# Side-chain variation in a minibinder directed at Hsp33

The target is the redox-regulated molecular chaperone Hsp33 from Neisseriales.

Target sequence: MLTSFVQKFIFEKLPIKGAMVVLEDCWDTIANQREYPLGLKQLLGELLAANVLLTSNLKLQGKVICQIQDNPHFRLVVSECSNDMVVRATAKFVAIDEAVISYSEYMQDGRLVVSIDSKNEGSLYQSVIAFNGSLVDEIINNYMAQSEQLKSWFLISYSEHRVVGFMLQQLPDTHHQFTEEIERVFMLANTLTTYELMHTNLQRILYQLFNEDDIVVMPEQAVKFGCSCSRHRVSEILRSLGKVELESLIAEQGNITVDCDYCNAEYKFTQQELSEFVLQLSIDEIPLISDKVH

Starting binder sequence: MKSREEIKRELYELAYDIVEQAFSWSNNRVKRAFMRLLIKIIKELMEYDDDPEASDLYDKIISLRNVEDEELFDVFEIFLRFLLRRR

Here is the predicted structure of the unmutated complex.
Amino acid sequence: MLTSFVQKFIFEKLPIKGAMVVLEDCWDTIANQREYPLGLKQLLGELLAANVLLTSNLKLQGKVICQIQDNPHFRLVVSECSNDMVVRATAKFVAIDEAVISYSEYMQDGRLVVSIDSKNEGSLYQSVIAFNGSLVDEIINNYMAQSEQLKSWFLISYSEHRVVGFMLQQLPDTHHQFTEEIERVFMLANTLTTYELMHTNLQRILYQLFNEDDIVVMPEQAVKFGCSCSRHRVSEILRSLGKVELESLIAEQGNITVDCDYCNAEYKFTQQELSEFVLQLSIDEIPLISDKVH
Amino acid sequence: MKSREEIKRELYELAYDIVEQAFSWSNNRVKRAFMRLLIKIIKELMEYDDDPEASDLYDKIISLRNVEDEELFDVFEIFLRFLLRRR
Repeated sequence: MLTSFVQKFIFEKLPIKGAMVVLEDCWDTIANQREYPLGLKQLLGELLAANVLLTSNLKLQGKVICQIQDNPHFRLVVSECSNDMVVRATAKFVAIDEAVISYSEYMQDGRLVVSIDSKNEGSLYQSVIAFNGSLVDEIINNYMAQSEQLKSWFLISYSEHRVVGFMLQQLPDTHHQFTEEIERVFMLANTLTTYELMHTNLQRILYQLFNEDDIVVMPEQAVKFGCSCSRHRVSEILRSLGKVELESLIAEQGNITVDCDYCNAEYKFTQQELSEFVLQLSIDEIPLISDKVH
Repeated sequence: MKSREEIKRELYELAYDIVEQAFSWSNNRVKRAFMRLLIKIIKELMEYDDDPEASDLYDKIISLRNVEDEELFDVFEIFLRFLLRRR
């Protein structure tokens, strides 16, 4: 039995699809990467669930990145989800002040940036949304209602160790053949409460809301925490600094340490290792600056 | 021999890789070194395109190169916007 998964479903006779996400073990991994203030932790978890739902709704080879920026209480909240349902998330926040900042205060300024990085199209699509609302799902619902002609609806429920999300999306309805049935389905979905979402499984939700409809439920797909950082990738990027910058780093710091904010992996490079990078660059010439031809 | 378009694409990919990874790093001295490299790369990318909005953003990046360590994230966000405008 998967503890973190997404499960998609389709209506057989109506142009409607949906998904449910449950985040437990991967959420605990992310939430325990650092001591997040409680309100910020909730925001991060809700954004992650929303990201998984958005990603599952796309025919995508690539990833979806959701960022919240320009808030007076944090510098960044970010989540990332690949089409294979590998996720990571982190927040950069002002180190503790004093008073507990509530979830509602974290919600009161900034912008949500949704980026779709499609490898198969070689393109990056980006949407920017005012981040001003009561709940993450409310902000996403308002954005979708303004920017999409087809109906969609999102609901997210949060607890400390479990985040659950549910979405419906209308598919094209040529000739408006199903207008009343689509309205009925979305009206019924709107009766689902966050309590029910947190405490019931998809099959029961679908039965309670839509027992008149024929619905095909797809197998659960695991959602896993993962990070693409590695000592090799960090070392390649460090070498891209070039000889002069690397020598300056060695002179100032000797050994250096780089930590990944997503997974807390620590990459230490000794002065000797950095000096070896410098030696190799002297032999191989400086790569990839525009006045060099490979 | 690489074409002009291949060189442009490689510079863009390197800059994007650096920005993407720098968001996740905690070493400010390393971030400042990458900020200097990014400035050089983006100046080169501007030679491949005529985008006055990109030029204005580059001038803003240059004006912010001496910000305090706690502001470095804001500078990397500006680099990301620059790279997205060149798509």

All structures and binding outcomes described here are predictions from a computed model of the interface, and none is measured.

1. The first trial makes the change S26R in a binder loop, where the serine hydrogen-bonds to target D259. Predicted affinity increases over the starting design, and the variant becomes the baseline, the best design so far, on which further changes are made. The arginine forms salt bridges with target D259 and D261, and binder Y16 gains a hydrogen bond to target D117. Pairing with this acidic patch probably outweighs any repulsion from nearby target R34.

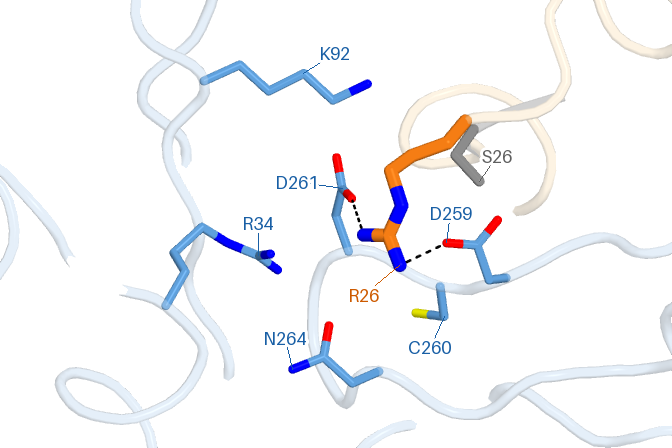
S26R, with the old side chain in gray, the new one in orange, and target residues including R34, D259 and D261 in blue. Throughout, dashed lines are the polar contacts of just the one model drawn; some don't hold up in repeat predictions, and the text doesn't count them.

2. R29K alters an arginine in binder helix 2 that forms salt bridges with target E245 and E252, hydrogen-bonds to S248, and lies against L249 and Q253. The variant ranks about the same as the baseline, and R29 stays. Of these contacts, lysine keeps only the one with Q253, while binder V30 trades target V258 for L249. The arginine's polar network may be worth less than it appears, as is common for interactions exposed to water.

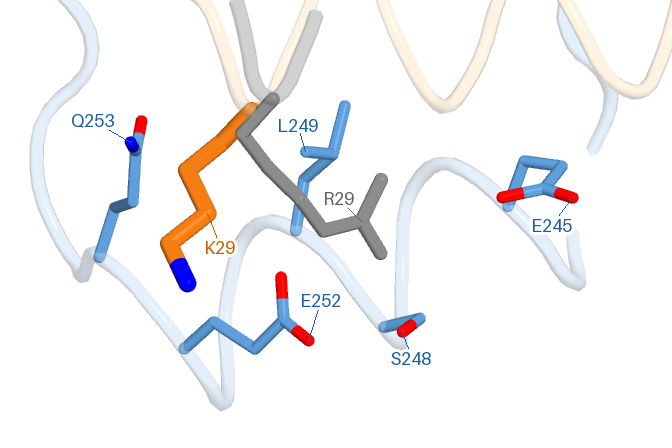
R29K beside target E245, S248, L249, E252 and Q253.

3. In the binder loop, W25F replaces a tryptophan that rests on target V234, I237 and V258. Predicted affinity is essentially unchanged, so the baseline keeps W25. Phenylalanine reaches the same residues, suggesting that a smaller aromatic ring covers this hydrophobic patch about as well as the indole.

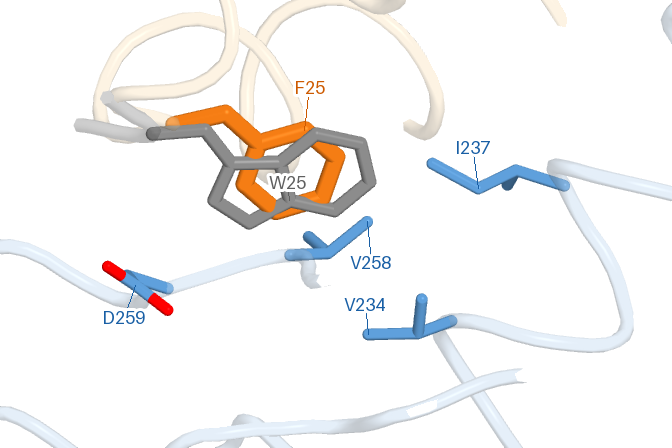
W25F with target V234, I237, V258 and D259.

4. R36Y/E44L changes two residues in binder helix 2: R36 forms a salt bridge with target E245, while E44 only grazes target H294. The pair is predicted to weaken binding and is dropped. Y36 lies against E245 without pairing its charge, and L44 brushes target I289. The pose also shifts, bringing binder W25 against target C229, C260 and Y267, while binder E20 and Q21 lose target R233 and binder Y16 loses target D117. The lost charge pairs may explain the decline, but neither change can be blamed individually.

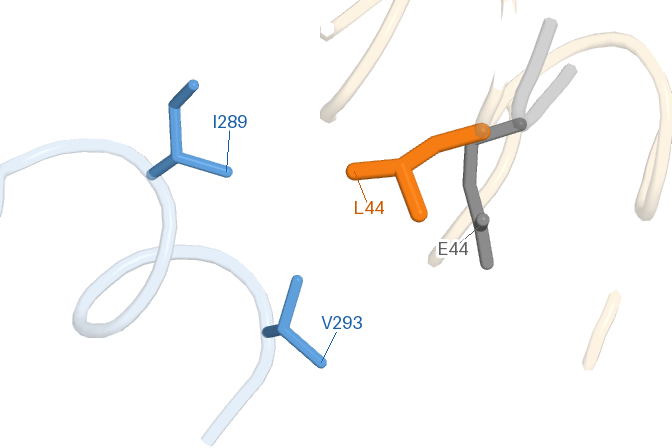
E44L near target I289 and V293, with the old binder laid onto the new pose.

5. S24F/E77L combines changes in binder helices 1 and 4. S24 touches target Y262 and shares a backbone hydrogen bond with D261, while E77 contacts and hydrogen-bonds to target Q69. This variant ranks better, and both changes enter the baseline. F24 preserves the serine's contacts and extends to target L76, V78 and T90, whereas L77 stays against Q69 without the hydrogen bond. Elsewhere, binder F23 gains a backbone hydrogen bond to target K92, binder L11 meets target I289, and binder Y16 loses its bond to target D117. Burial of the target's strand surface by the new ring is a plausible cause, although the trial does not separate the two changes.

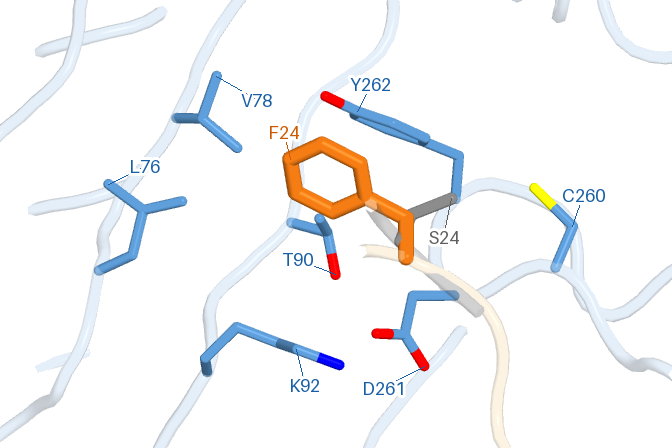
S24F among target residues including L76, V78, T90, D261 and Y262.

6. W25N puts a small polar residue in place of the loop tryptophan that covers target V234, I237 and V258. Predicted affinity decreases, and W25 is retained. Asparagine reaches only V258. Its neighbours also adjust: among other shifts, binder F23 loses its bond to target K92, and binder F24 exchanges target L76 for A91 and K92. Since phenylalanine is tolerated here, the patch seems to need a large nonpolar cover, though not necessarily tryptophan.

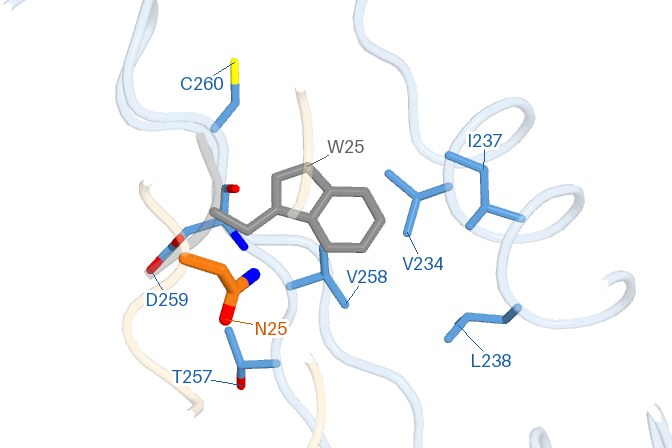
W25N facing target residues including V234, I237, L238 and V258.

7. R81L replaces an arginine in binder helix 4 that contacts and hydrogen-bonds to target Q69, forms a salt bridge with D70, and sits near the positive R111. The ranking hardly moves, and the baseline stands. Leucine keeps only a contact with Q69. Losing the polar bonds may be offset by relief from repulsion, or both effects may be small.

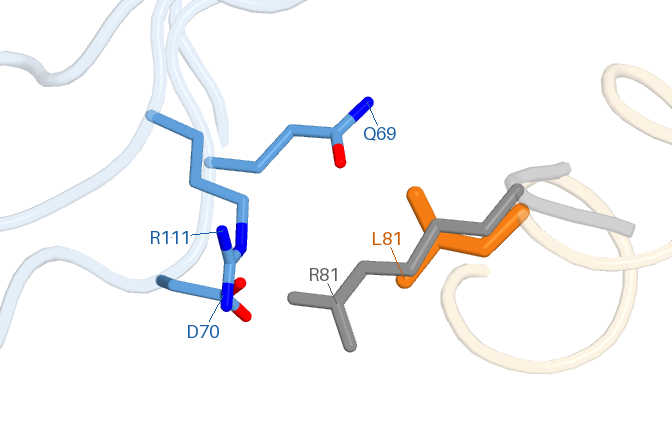
R81L alongside target Q69, D70 and R111.

8. In binder helix 2, A33D substitutes an alanine that sits against target L241. By the model, the variant is less likely to bind, so A33 remains. Aspartate still touches L241 but brings its charge close to target E245. A carboxylate is probably costly here both because it is partly shielded from water by a leucine and because it faces another acid.

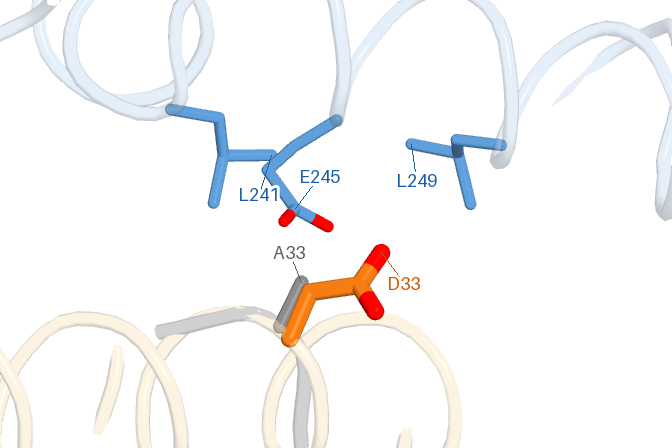
A33D next to target L241, E245 and L249.

9. F34V changes the adjacent binder residue, whose ring contacts target I237, L238 and L241. Predicted affinity is higher, and V34 is carried forward. Valine only skims I237 and L241, while binder R29 gains a salt bridge with target E245 and binder L11 loses target I289. The reduced contact at position 34 does not itself explain the gain. One possibility is that the ring crowds the target helix and a smaller side chain lets the surfaces settle together.

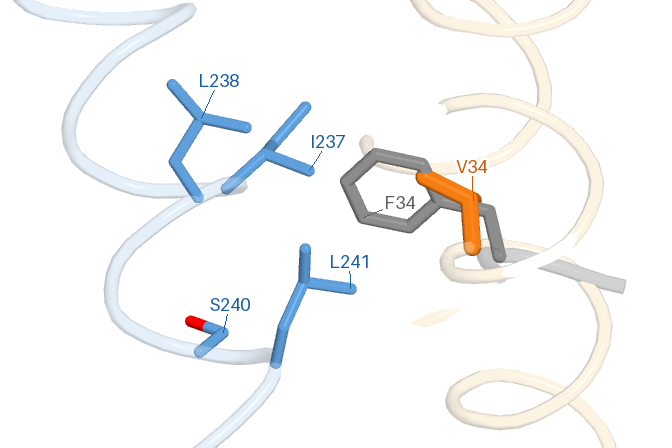
F34V opposite target I237, L238, S240 and L241.

10. F73D places an acid in binder helix 4, where phenylalanine lies against target R75 and K92. The change is predicted to strengthen binding and joins the baseline. D73 stays against K92 and forms a salt bridge with it. Binder I18 and D74 gain contact with target I237 and R75, respectively, although binder R26 loses its salt bridge with target D259. This basic part of the target appears better matched by a negative charge than by an aromatic ring.

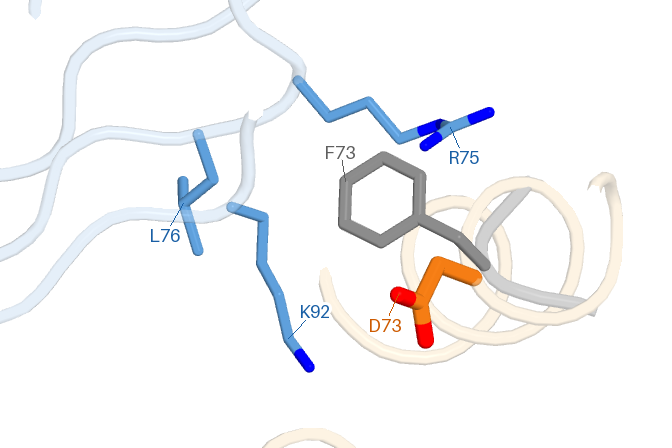
F73D with target R75, L76 and K92.

11. L80Y enlarges a leucine in binder helix 4 that makes only glancing contact with target Q67 and L76. Predicted affinity stays about level, and the change is not kept. Tyrosine rests more fully on L76, but the added contact may be too modest to repay partial burial of its hydroxyl group.

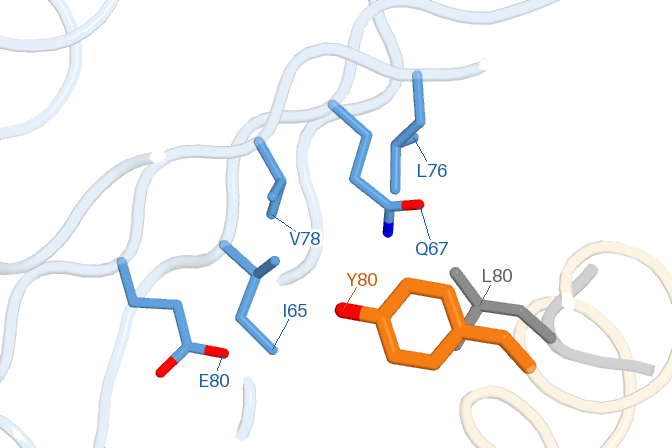
L80Y near target I65, Q67, L76, V78 and E80.

12. A54V lies in binder helix 3, where the alanine has no persistent contact with the target. The variant ranks alongside the baseline, which keeps A54. Valine makes no lasting contact either, consistent with a position outside the interface.

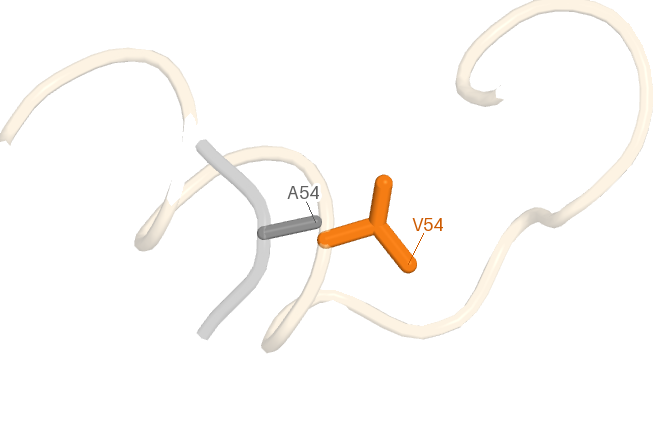
A54V, with no target residue close enough to be drawn.

13. R81L is tried on a baseline that now includes V34 and D73, with the arginine still bonded to target Q69 and D70 and close to R111. There is no appreciable change in predicted affinity, and R81 stays. Leucine again touches only Q69, while target L76 gains contact with binder L77 and loses it with binder F23. The agreement with trial 7 suggests that the arginine's polar contacts bring little net benefit.

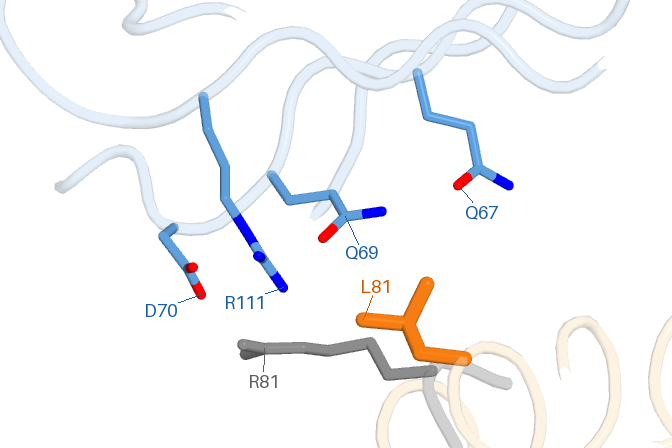
R81L with target Q67, Q69, D70 and R111.

14. L84F exchanges a leucine in binder helix 4 that leans on target L124. By the model, the variant is about as likely to bind as the baseline, so L84 is kept. The ring spreads across target I65, S115, L124 and Q126. These contacts do not explain the neutral result, though the partly polar surface may offer an aromatic ring little reward.

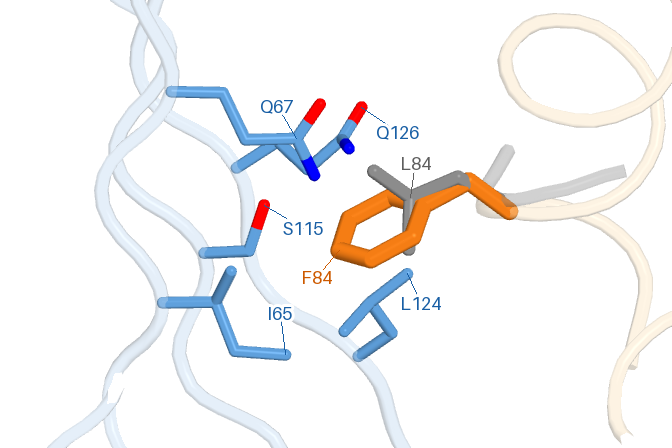
L84F beside target I65, Q67, S115, L124 and Q126.

The best design overall is the one from trial 10, which carries S24F/S26R/F34V/F73D/E77L. It ranks far better than the starting design, and its interface is predicted with confidence.

Final binder sequence: MKSREEIKRELYELAYDIVEQAFFWRNNRVKRAVMRLLIKIIKELMEYDDDPEASDLYDKIISLRNVEDEELDDVFLIFLRFLLRRR

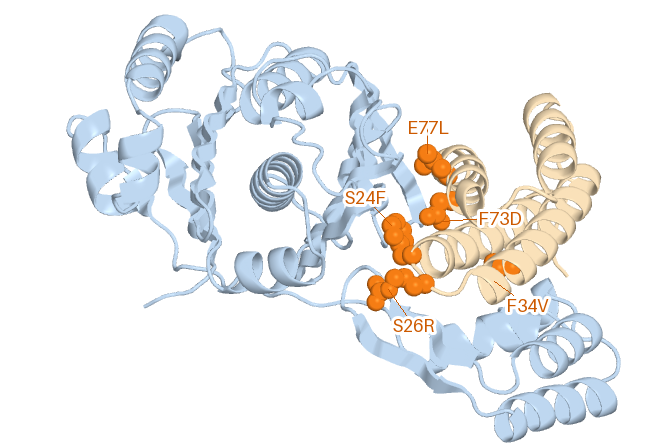
The whole final complex, with the target in pale blue, the binder in pale orange, and the side chains that differ from the start as orange spheres.

The predictions favor an interface centred on binder positions 24 to 26. Position 25 needs a large nonpolar side chain over target V234, I237 and V258, with tryptophan and phenylalanine serving about equally. Arginine at 26 suits the acidic target segment around D259 and D261. Phenylalanine at 24 spans target L76, V78, T90 and Y262, although its predicted benefit is seen only together with leucine at 77. Along binder helix 2, small nonpolar residues are favored opposite target L241, namely alanine at 33 and valine at 34. In helix 4, acids complement the target's basic strand residues: binder D73 pairs with target K92, and binder D74, which is not varied, with target R75.

The predictions argue against a small polar residue at 25, an acid at 33, a bulky ring at 34, and the combination R36Y/E44L, which gives up salt bridges to target E245 and R233. Larger aromatic residues at 80 and 84 add contact without raising predicted affinity, and the substitutions tried at 29, 54 and 81 make little difference. In the model, this target rewards side chains matched to the local charge and available space more reliably than it rewards added contact.